# A nanobody against a helical face of a Kocuria DUF3263 protein

A helical surface that mixes nonpolar and charged side chains poses a double problem: a binder must cover the greasy patches while supplying partners for the polar groups it takes out of water. Here that surface belongs to a DUF3263 domain-containing protein from Kocuria, and the binder is a nanobody.

Target sequence: MSAPTTTAHHGALRFGLPPDEAFPAELRALSMTELQVLHSRMCRQLDQEYLTAPYGPHPCTTGRLQDVLGELDAREGA

Starting nanobody: DVQLQESGGGLVQAGGSLRLSCAASGSISKLSYLGWWRQAPGKEREFVARIINEDDTLLADSVKGRFTISIDSAENTLALQMNRLKPEDTAVYYCFAIGGSDYWGQGTQVTVSS

The predicted pose of the binder on its target:
Amino acid sequence: MSAPTTTAHHGALRFGLPPDEAFPAELRALSMTELQVLHSRMCRQLDQEYLTAPYGPHPCTTGRLQDVLGELDAREGA
Amino acid sequence: DVQLQESGGGLVQAGGSLRLSCAASGSISKLSYLGWWRQAPGKEREFVARIINEDDTLLADSVKGRFTISIDSAENTLALQMNRLKPEDTAVYYCFAIGGSDYWGQGTQVTVSS
């Protein structure tokens, strides 16, 4: 893969979150800052998958982004 | 439930321009990751461009510098401005969005003649 890299935990949050990497079990427990960071990571992962995957993005990635957006929306309504 | 509807496709000469629009039935502001795919006959789908939250854009290298993606919140539309079109841009163009679900349009044909 010419562009995407596996995310490492070295403080660099510019990389995505590959499907085989852990995803928080409970989004409601995250701070707004943590949730926004997670949103950014999911968007970066989706970028990598769209740019490199001829069959489209991994369903895990789109599902995770949907979950993050759902939590962001729920907090907006509160 | 969001419905996406593309418009603006057609036949154009090489070097010409087209502007595609994608109208959303629900509020486009609740959709975070929006973009365009294209598919030419006999080829795999190709990512074209996406926009995140109205200001974070990414374009495929094959269209960078020629295409522009934008959101018009007042018109509730996603747009793709295509300039300096080439025959290899000929394809069906689909808009897509990710929000509470994955949404796709039906596609609009763009044909660029030499």

All structures are computed, and each change in binding reflects how a structure prediction model rates that variant's interface, with nothing measured. Numbering runs sequentially along each chain, without an antibody scheme. Each step mutates the parent sequence, the best nanobody so far, and is compared with it.

## Step 1: Y33F/R50Y/G100D

Predicted outcome: a large loss of affinity. In the parent sequence, Y33 of CDR1 lies against target C43, L46 and Y50 and hydrogen-bonds to target D47, while R50 of CDR2 forms a salt bridge with that aspartate. Removing both hydroxyl and positive charge plausibly deprives D47 of its partners. G100D adds an acid to CDR3 near target Q66. The variant has no reliable pose.

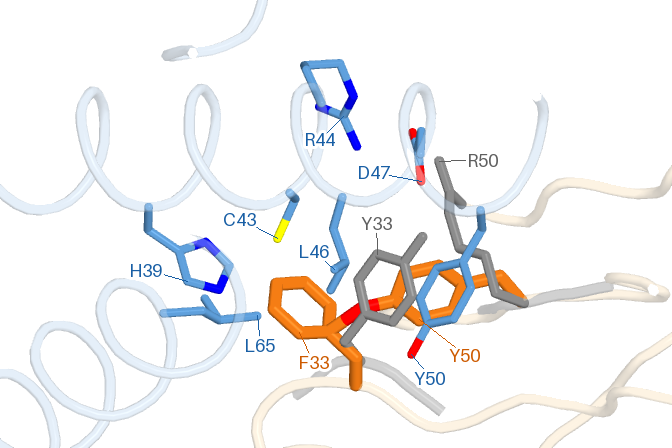
Y33F/R50Y laid onto the parent's pose near target D47 and Y50, with old side chains gray, new ones orange and target residues blue. Only one of the repeated predictions is pictured each time, with dashes for its possible hydrogen bonds; the text follows the consensus of the predictions, so the two can differ.

## Step 2: R50K/G99L/S101T

In this model, these mutations appear to leave the binder much worse at binding the target. Lysine keeps the charge that pairs with target D47 but lacks arginine's flat, multiply hydrogen-bonding head. G99L and S101T add bulk where CDR3 skims target Q66. Without a dependable structure, these effects cannot be separated.

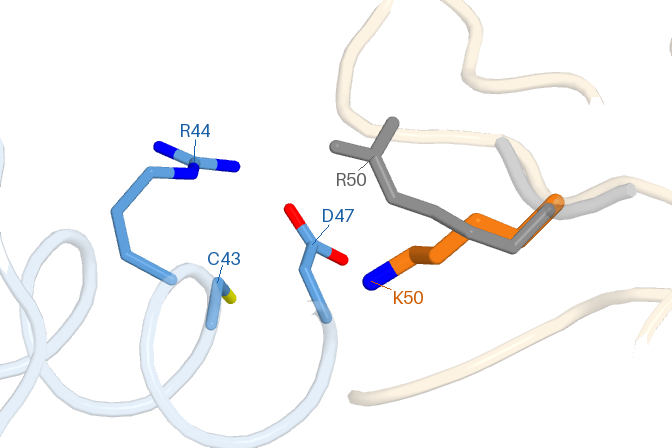
R50K superposed on the parent's pose beside target C43, R44 and D47.

## Step 3: S32N/R50S/D102S

The computed verdict is a severely impaired binder. In the parent, S32 of CDR1 hydrogen-bonds to target H39, and D102 of CDR3 to target T62 and Q66. Both are altered, and serine at binder position 50 cannot form a salt bridge. The model finds no convincing placement.

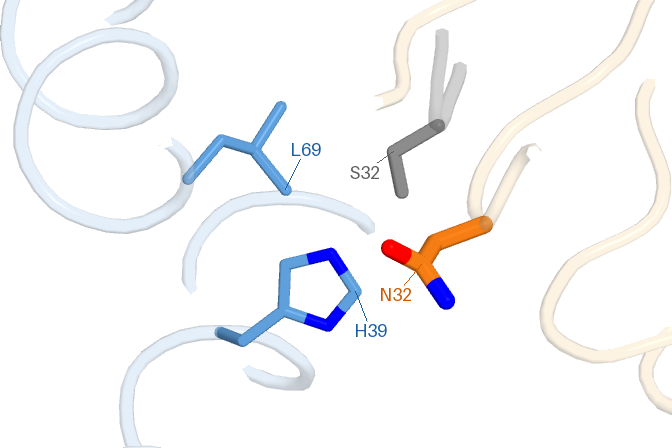
S32N with target H39 and L69.

## Step 4: R50P/G99K/D102L

The predicted result is a steep fall in affinity. Proline removes the charge facing target D47 and may distort its strand. Leucine cannot make the side-chain hydrogen bonds of binder D102, and K99 brings a long cation near target L69. The pose is too uncertain to test these explanations.

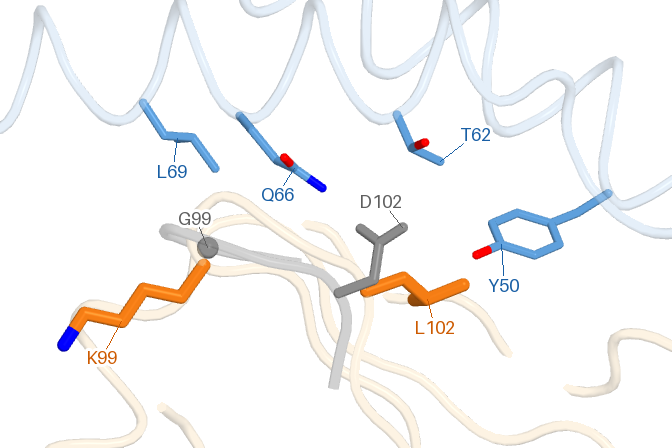
D102L and G99K overlaid on the parent's pose near target T62, Q66 and L69.

## Step 5: Y33K/R50I/D56E

These mutations appear, in the model, to weaken binding greatly. Lysine replaces the ring lying on target L46 and Y50, and isoleucine offers target D47 no charge. D56E lengthens the CDR2 acid that pairs with target R44, the mildest change chemically. No trustworthy complex emerges.

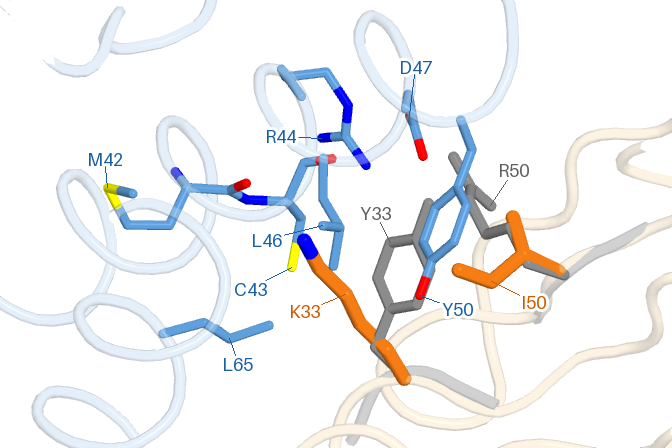
Y33K/R50I laid onto the parent's pose around target C43, L46, D47 and Y50.

## Step 6: I52A/F96V/G99D

This variant is predicted to be a far poorer binder. I52 in CDR2 covers target C43, and F96 in CDR3 meets target Y50; both shrink, while G99D puts a charge near target L69. The pose becomes unreliable even with binder Y33 and R50 present, so those residues alone do not secure it.

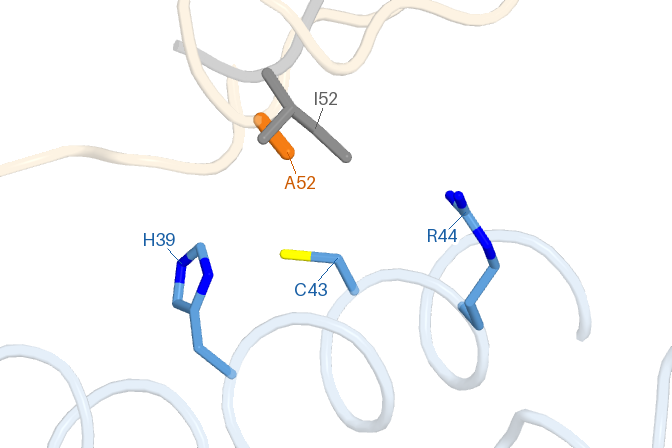
I52A with target H39, C43 and R44.

## Step 7: S32P/R50E/I52L

Predicted outcome: affinity drops sharply. R50E turns attraction to target D47 into likely repulsion, which a possible pairing with target R44 may not repay. Proline removes the hydroxyl bonded to target H39, and leucine reshapes the cover over target C43. With no settled pose, the starting design remains the parent sequence.

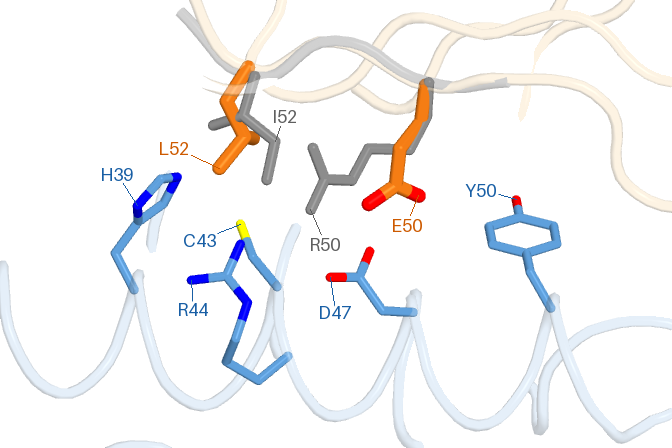
R50E/I52L superposed on the parent's pose near target C43, R44 and D47.

## Step 8: L31W/F96Y/G100A

In this model, the mutations appear to leave the binder better at binding the target. L31 of CDR1 has no lasting contact, whereas W31 lies against target Q36, H39 and L72 and hydrogen-bonds to target E76. Its backbone also bonds to H39, as binder S32 stops doing so. Indole suits such a mixed patch, offering a broad face and an NH donor.

Binder Y96 still meets target Y50, and A100 only grazes target Q66. Tryptophan is therefore the likeliest source of the gain, though it is not tested alone. All three mutations carry forward.

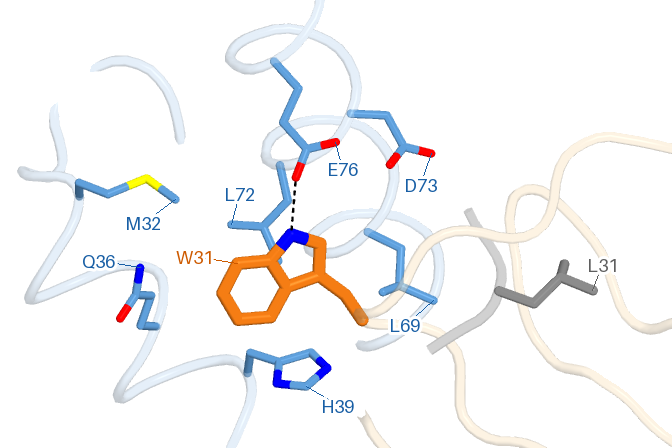
L31W among target Q36, H39, L72 and E76, with the old binder laid onto the new pose.

## Step 9: S32Y/Y96W/D102E

The computed verdict is an improved binder. S32 only brushes target L69, but the longer Y32 reaches target D73, resting against it and forming a hydrogen bond. Binder W96 keeps the contact with target Y50, while E102 gives up the hydrogen bond to target Q66. The added CDR1 contact may outweigh that loss. This variant becomes the parent sequence.

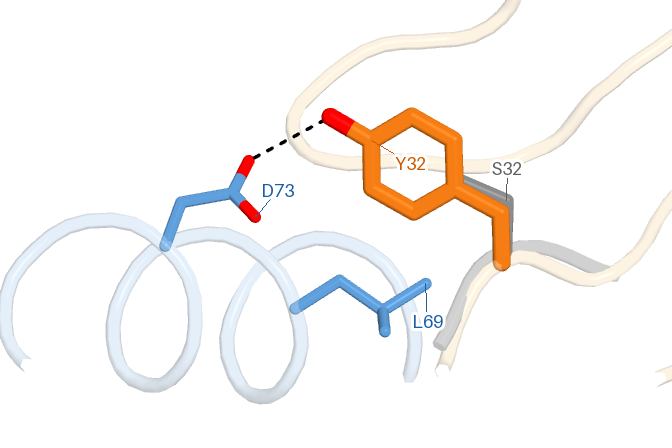
S32Y with target L69 and D73.

## Step 10: Y32S/Y33T/A100R

The predicted result is a large loss of affinity. Serine withdraws from target D73, and the short T33 scarcely reaches target C43, abandoning the tyrosine's packing and its bonds to target D47. R100 makes only glancing contacts. Binder S29 and K30 gain polar links to target D73 and E76, which apparently cannot compensate for an emptied center.

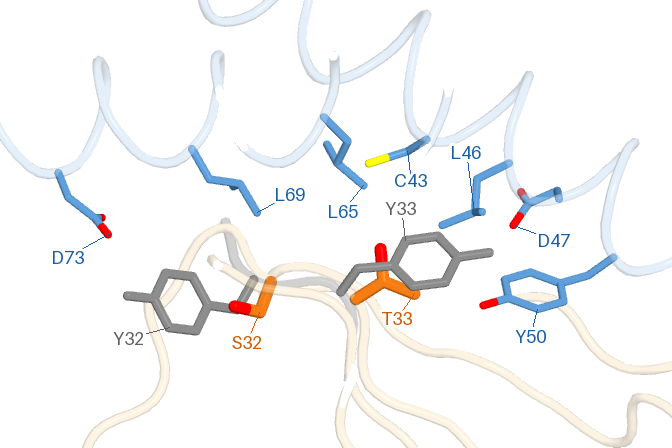
Y33T and Y32S with target C43, L46, D47, Y50 and D73.

## Step 11: Y33R/D56R/W96D

In the model, these mutations appear to make binding much weaker. D56R sets a positive charge opposite target R44, where there was a salt bridge. The other mutations replace rings that contact target Y50 with charged groups, which are costly to bury. Any of these could contribute, and the model gives no firm pose.

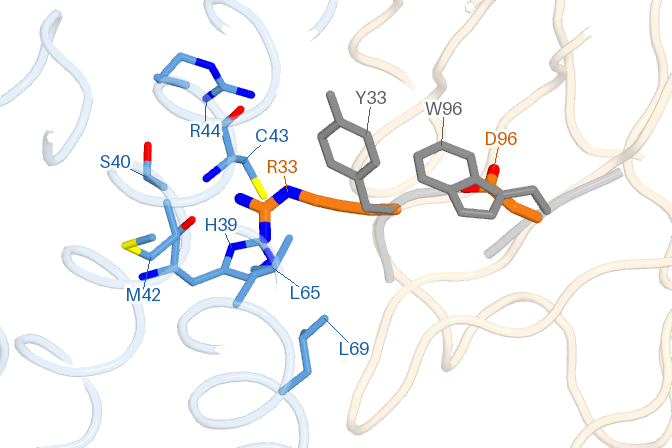
Y33R/W96D overlaid on the parent's pose, with target H39, C43, R44 and L65.

## Step 12: W96S/S101A/E102D

This variant is predicted to be a better binder. Binder position 96 loses its contact with target Y50, and positions 101 and 102 no longer graze target Q66. Binder Y32 also lets go of target D73, while Y33 gains packing against target D47, and I98 against target L46.

A smaller residue at 96 may let the center seat more closely, but the contacts explain the gain only partly. Evidently neither a ring there nor the bond to D73 is essential. These mutations enter the parent sequence.

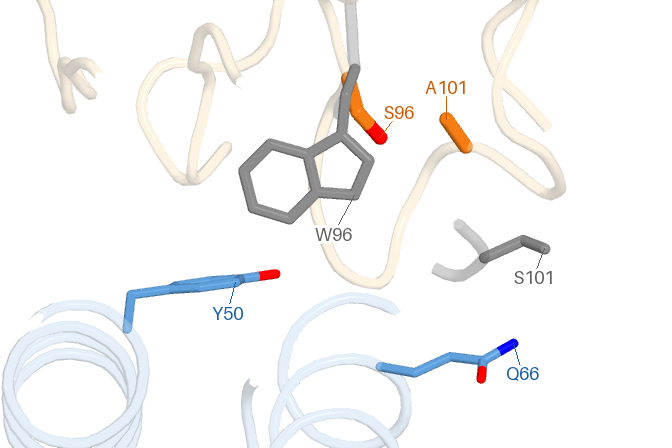
W96S/S101A with target Y50 and Q66.

## Step 13: Y33R/G99A/A100V

Predicted outcome: a large loss of affinity. Binder R33 forms a salt bridge with target D47 and still touches target L46, but it loses target Y50 and the bond to the D47 backbone. A99 and V100 touch the target only lightly, and binder Y32 regains target D73. Charge pairing seems a poor exchange for the tyrosine's fit.

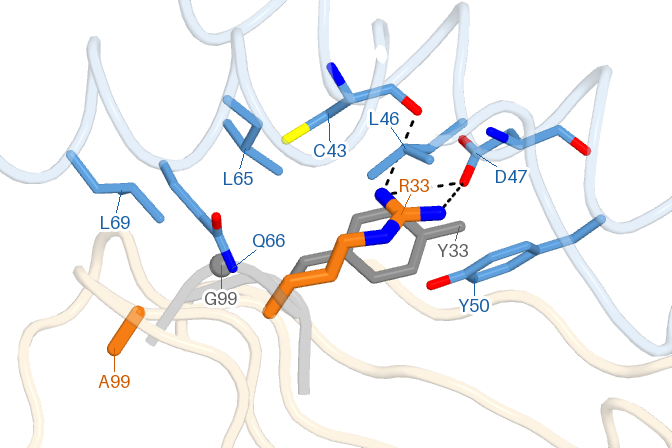
Y33R/G99A with target L46, D47, Y50, Q66 and L69.

## Step 14: W31F/Y32S/A100R

In this model, the mutations appear to leave the binder far worse at binding the target. F31, smaller and without an NH donor, holds none of the tryptophan's contacts. S32 hydrogen-bonds to target H39, and R100 merely skims target Q66. Binder Y33 also loosens its hold on target D47, despite new polar links from K30 and D102. The pattern suggests that W31 helps seat CDR1.

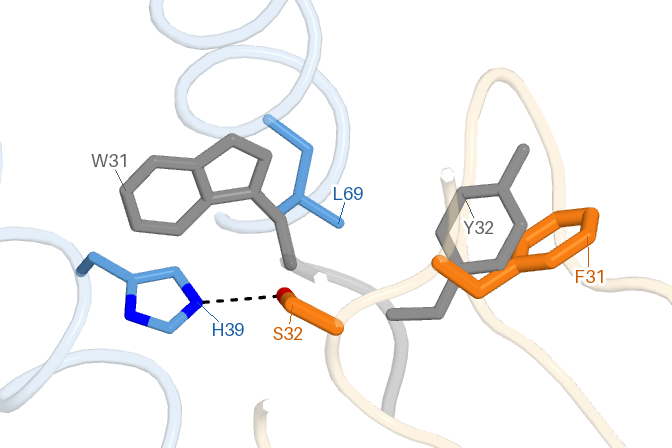
W31F/Y32S near target H39 and L69, with the old binder laid onto the new pose.

## Step 15: L58F/I98A/G99N

The computed verdict is an impaired binder. I98 in CDR3 fits among target L46, Y50, T62 and L65, a patch that alanine can hardly reach. F58 in CDR2 keeps the leucine's contacts with target D47 and L51, and N99 adds packing on target L65 and L69 and a backbone bond to target Q66. The lost isoleucine bulk is thus the most plausible cause.

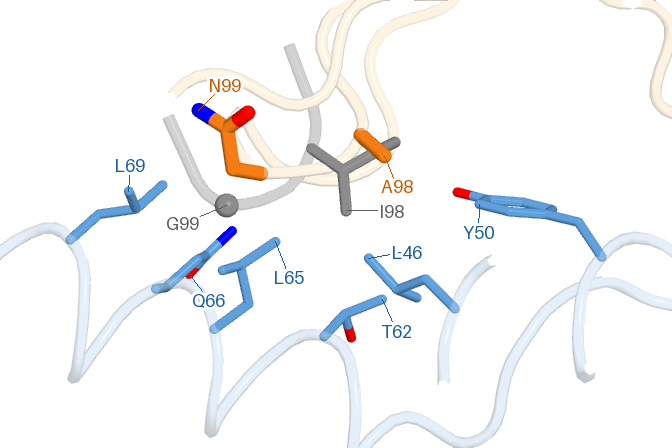
I98A/G99N with target L46, Y50, T62, L65 and Q66.

## Step 16: Y33W/I52L/L58K

The predicted result is a steep fall in affinity. W33 keeps much of the tyrosine's packing and a hydrogen bond to target D47, but loses the bond to its backbone. L52 and K58 retain their neighbors, although lysine brings a charge beside target L51. Framework F47 of the binder leaves target Y50. These modest changes do not fully explain so large a loss.

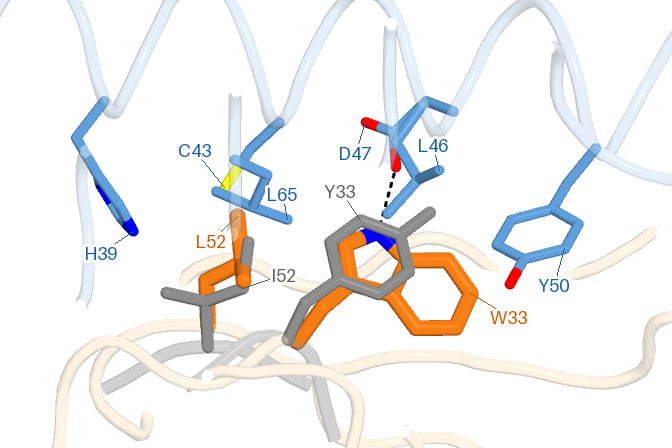
Y33W/I52L with target C43, L46, D47 and Y50.

## Step 17: W31L/Y33K/G99Y

These mutations appear, in the model, to weaken binding severely. They remove both the indole that spans target H39 and L72 and the phenol that engages target D47, while adding a bulky ring to CDR3. Losing both CDR1 anchors probably explains why no credible pose is found.

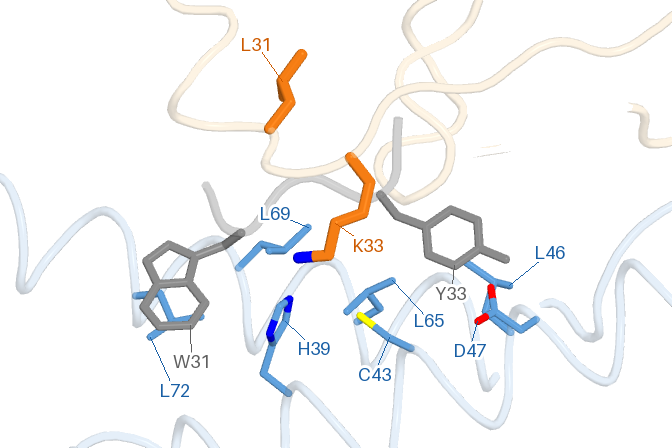
Y33K/W31L with target H39, L46, D47 and L72.

## Step 18: Y33R/G99Q/A100S

This variant is predicted to be a much poorer binder. Binder R33 again pairs with target D47 and again misses target Y50. Q99 gains packing on target L69, while S100 makes no persistent contact. The same loss with different accompanying mutations strengthens the case against arginine at 33.

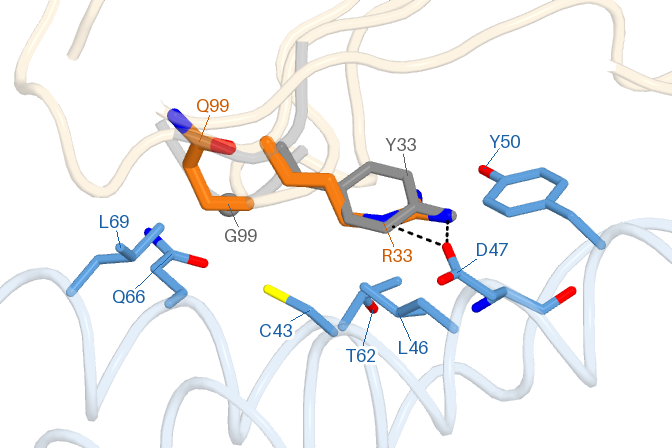
Y33R/G99Q with target L46, D47, Y50 and L69.

## Step 19: W31F/Y33T/I98E

Predicted outcome: affinity drops sharply. The binder shifts, carrying F31 over to target Q66, L69, G70 and D73. T33 touches target L46 and Y50 without bonding to D47, and E98 hydrogen-bonds to target Y50 but leaves L46 and L65. Binder I52 loses target C43. The new arrangement appears to match the surface less well.

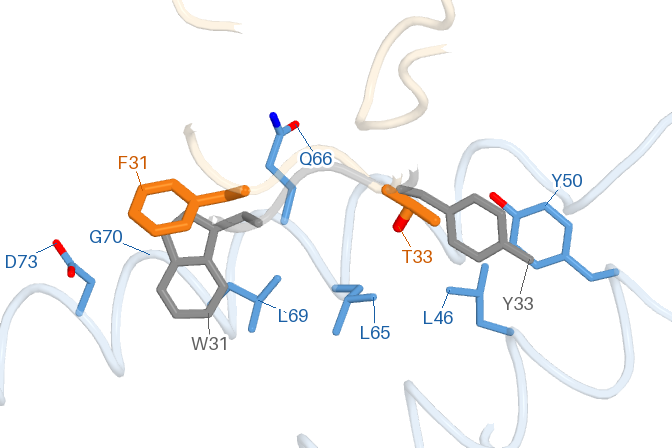
W31F/Y33T near target L46, Y50, L69 and D73, with the old binder laid onto the new pose.

## The resulting design

The best design comes from step 12 and differs from the start by L31W/S32Y/F96S/G100A/S101A. It is predicted to bind far better, with a confidently modelled interface.

Final nanobody: DVQLQESGGGLVQAGGSLRLSCAASGSISKWYYLGWWRQAPGKEREFVARIINEDDTLLADSVKGRFTISIDSAENTLALQMNRLKPEDTAVYYCSAIGAADYWGQGTQVTVSS

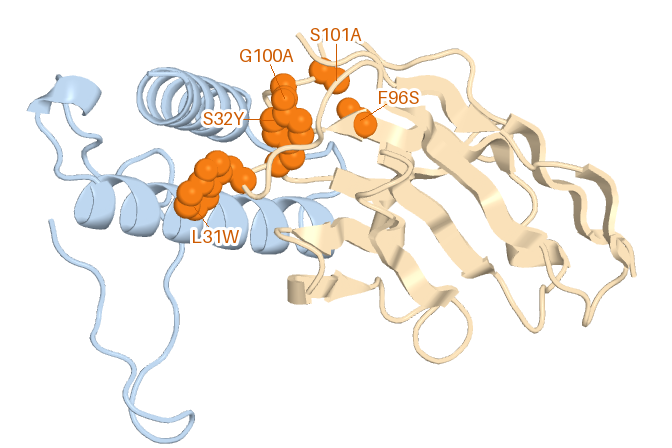
The final complex, with the target pale blue, the binder pale orange and side chains that differ from the start as orange spheres.

## What this target wants from a binder

The predictions favor tyrosine at binder position 33, where a ring covers target C43, L46 and Y50 and the residue hydrogen-bonds to target D47. They favor arginine at 50 to pair with that aspartate, and tryptophan at 31 to cover target Q36, H39 and L72 while bonding to E76.

Nonpolar side chains complete the modelled interface. Binder I98 fills the patch around target L46 and L65, I52 covers target C43, and L58 meets target L51. The binder's framework W37 and F47 rest against target Y50. Position 96 can be small, and binder positions 32 and 100 to 102 need no steady contact.

The predictions argue against replacing binder W31, Y33 or R50, shrinking or charging I98, and trading central packing for peripheral polar bonds. Every variant that enlarges binder G99 also fares worse. Because mutations always come in groups, each preference is an inference, best supported at positions 33 and 50, where chemically diverse replacements all accompany large predicted losses.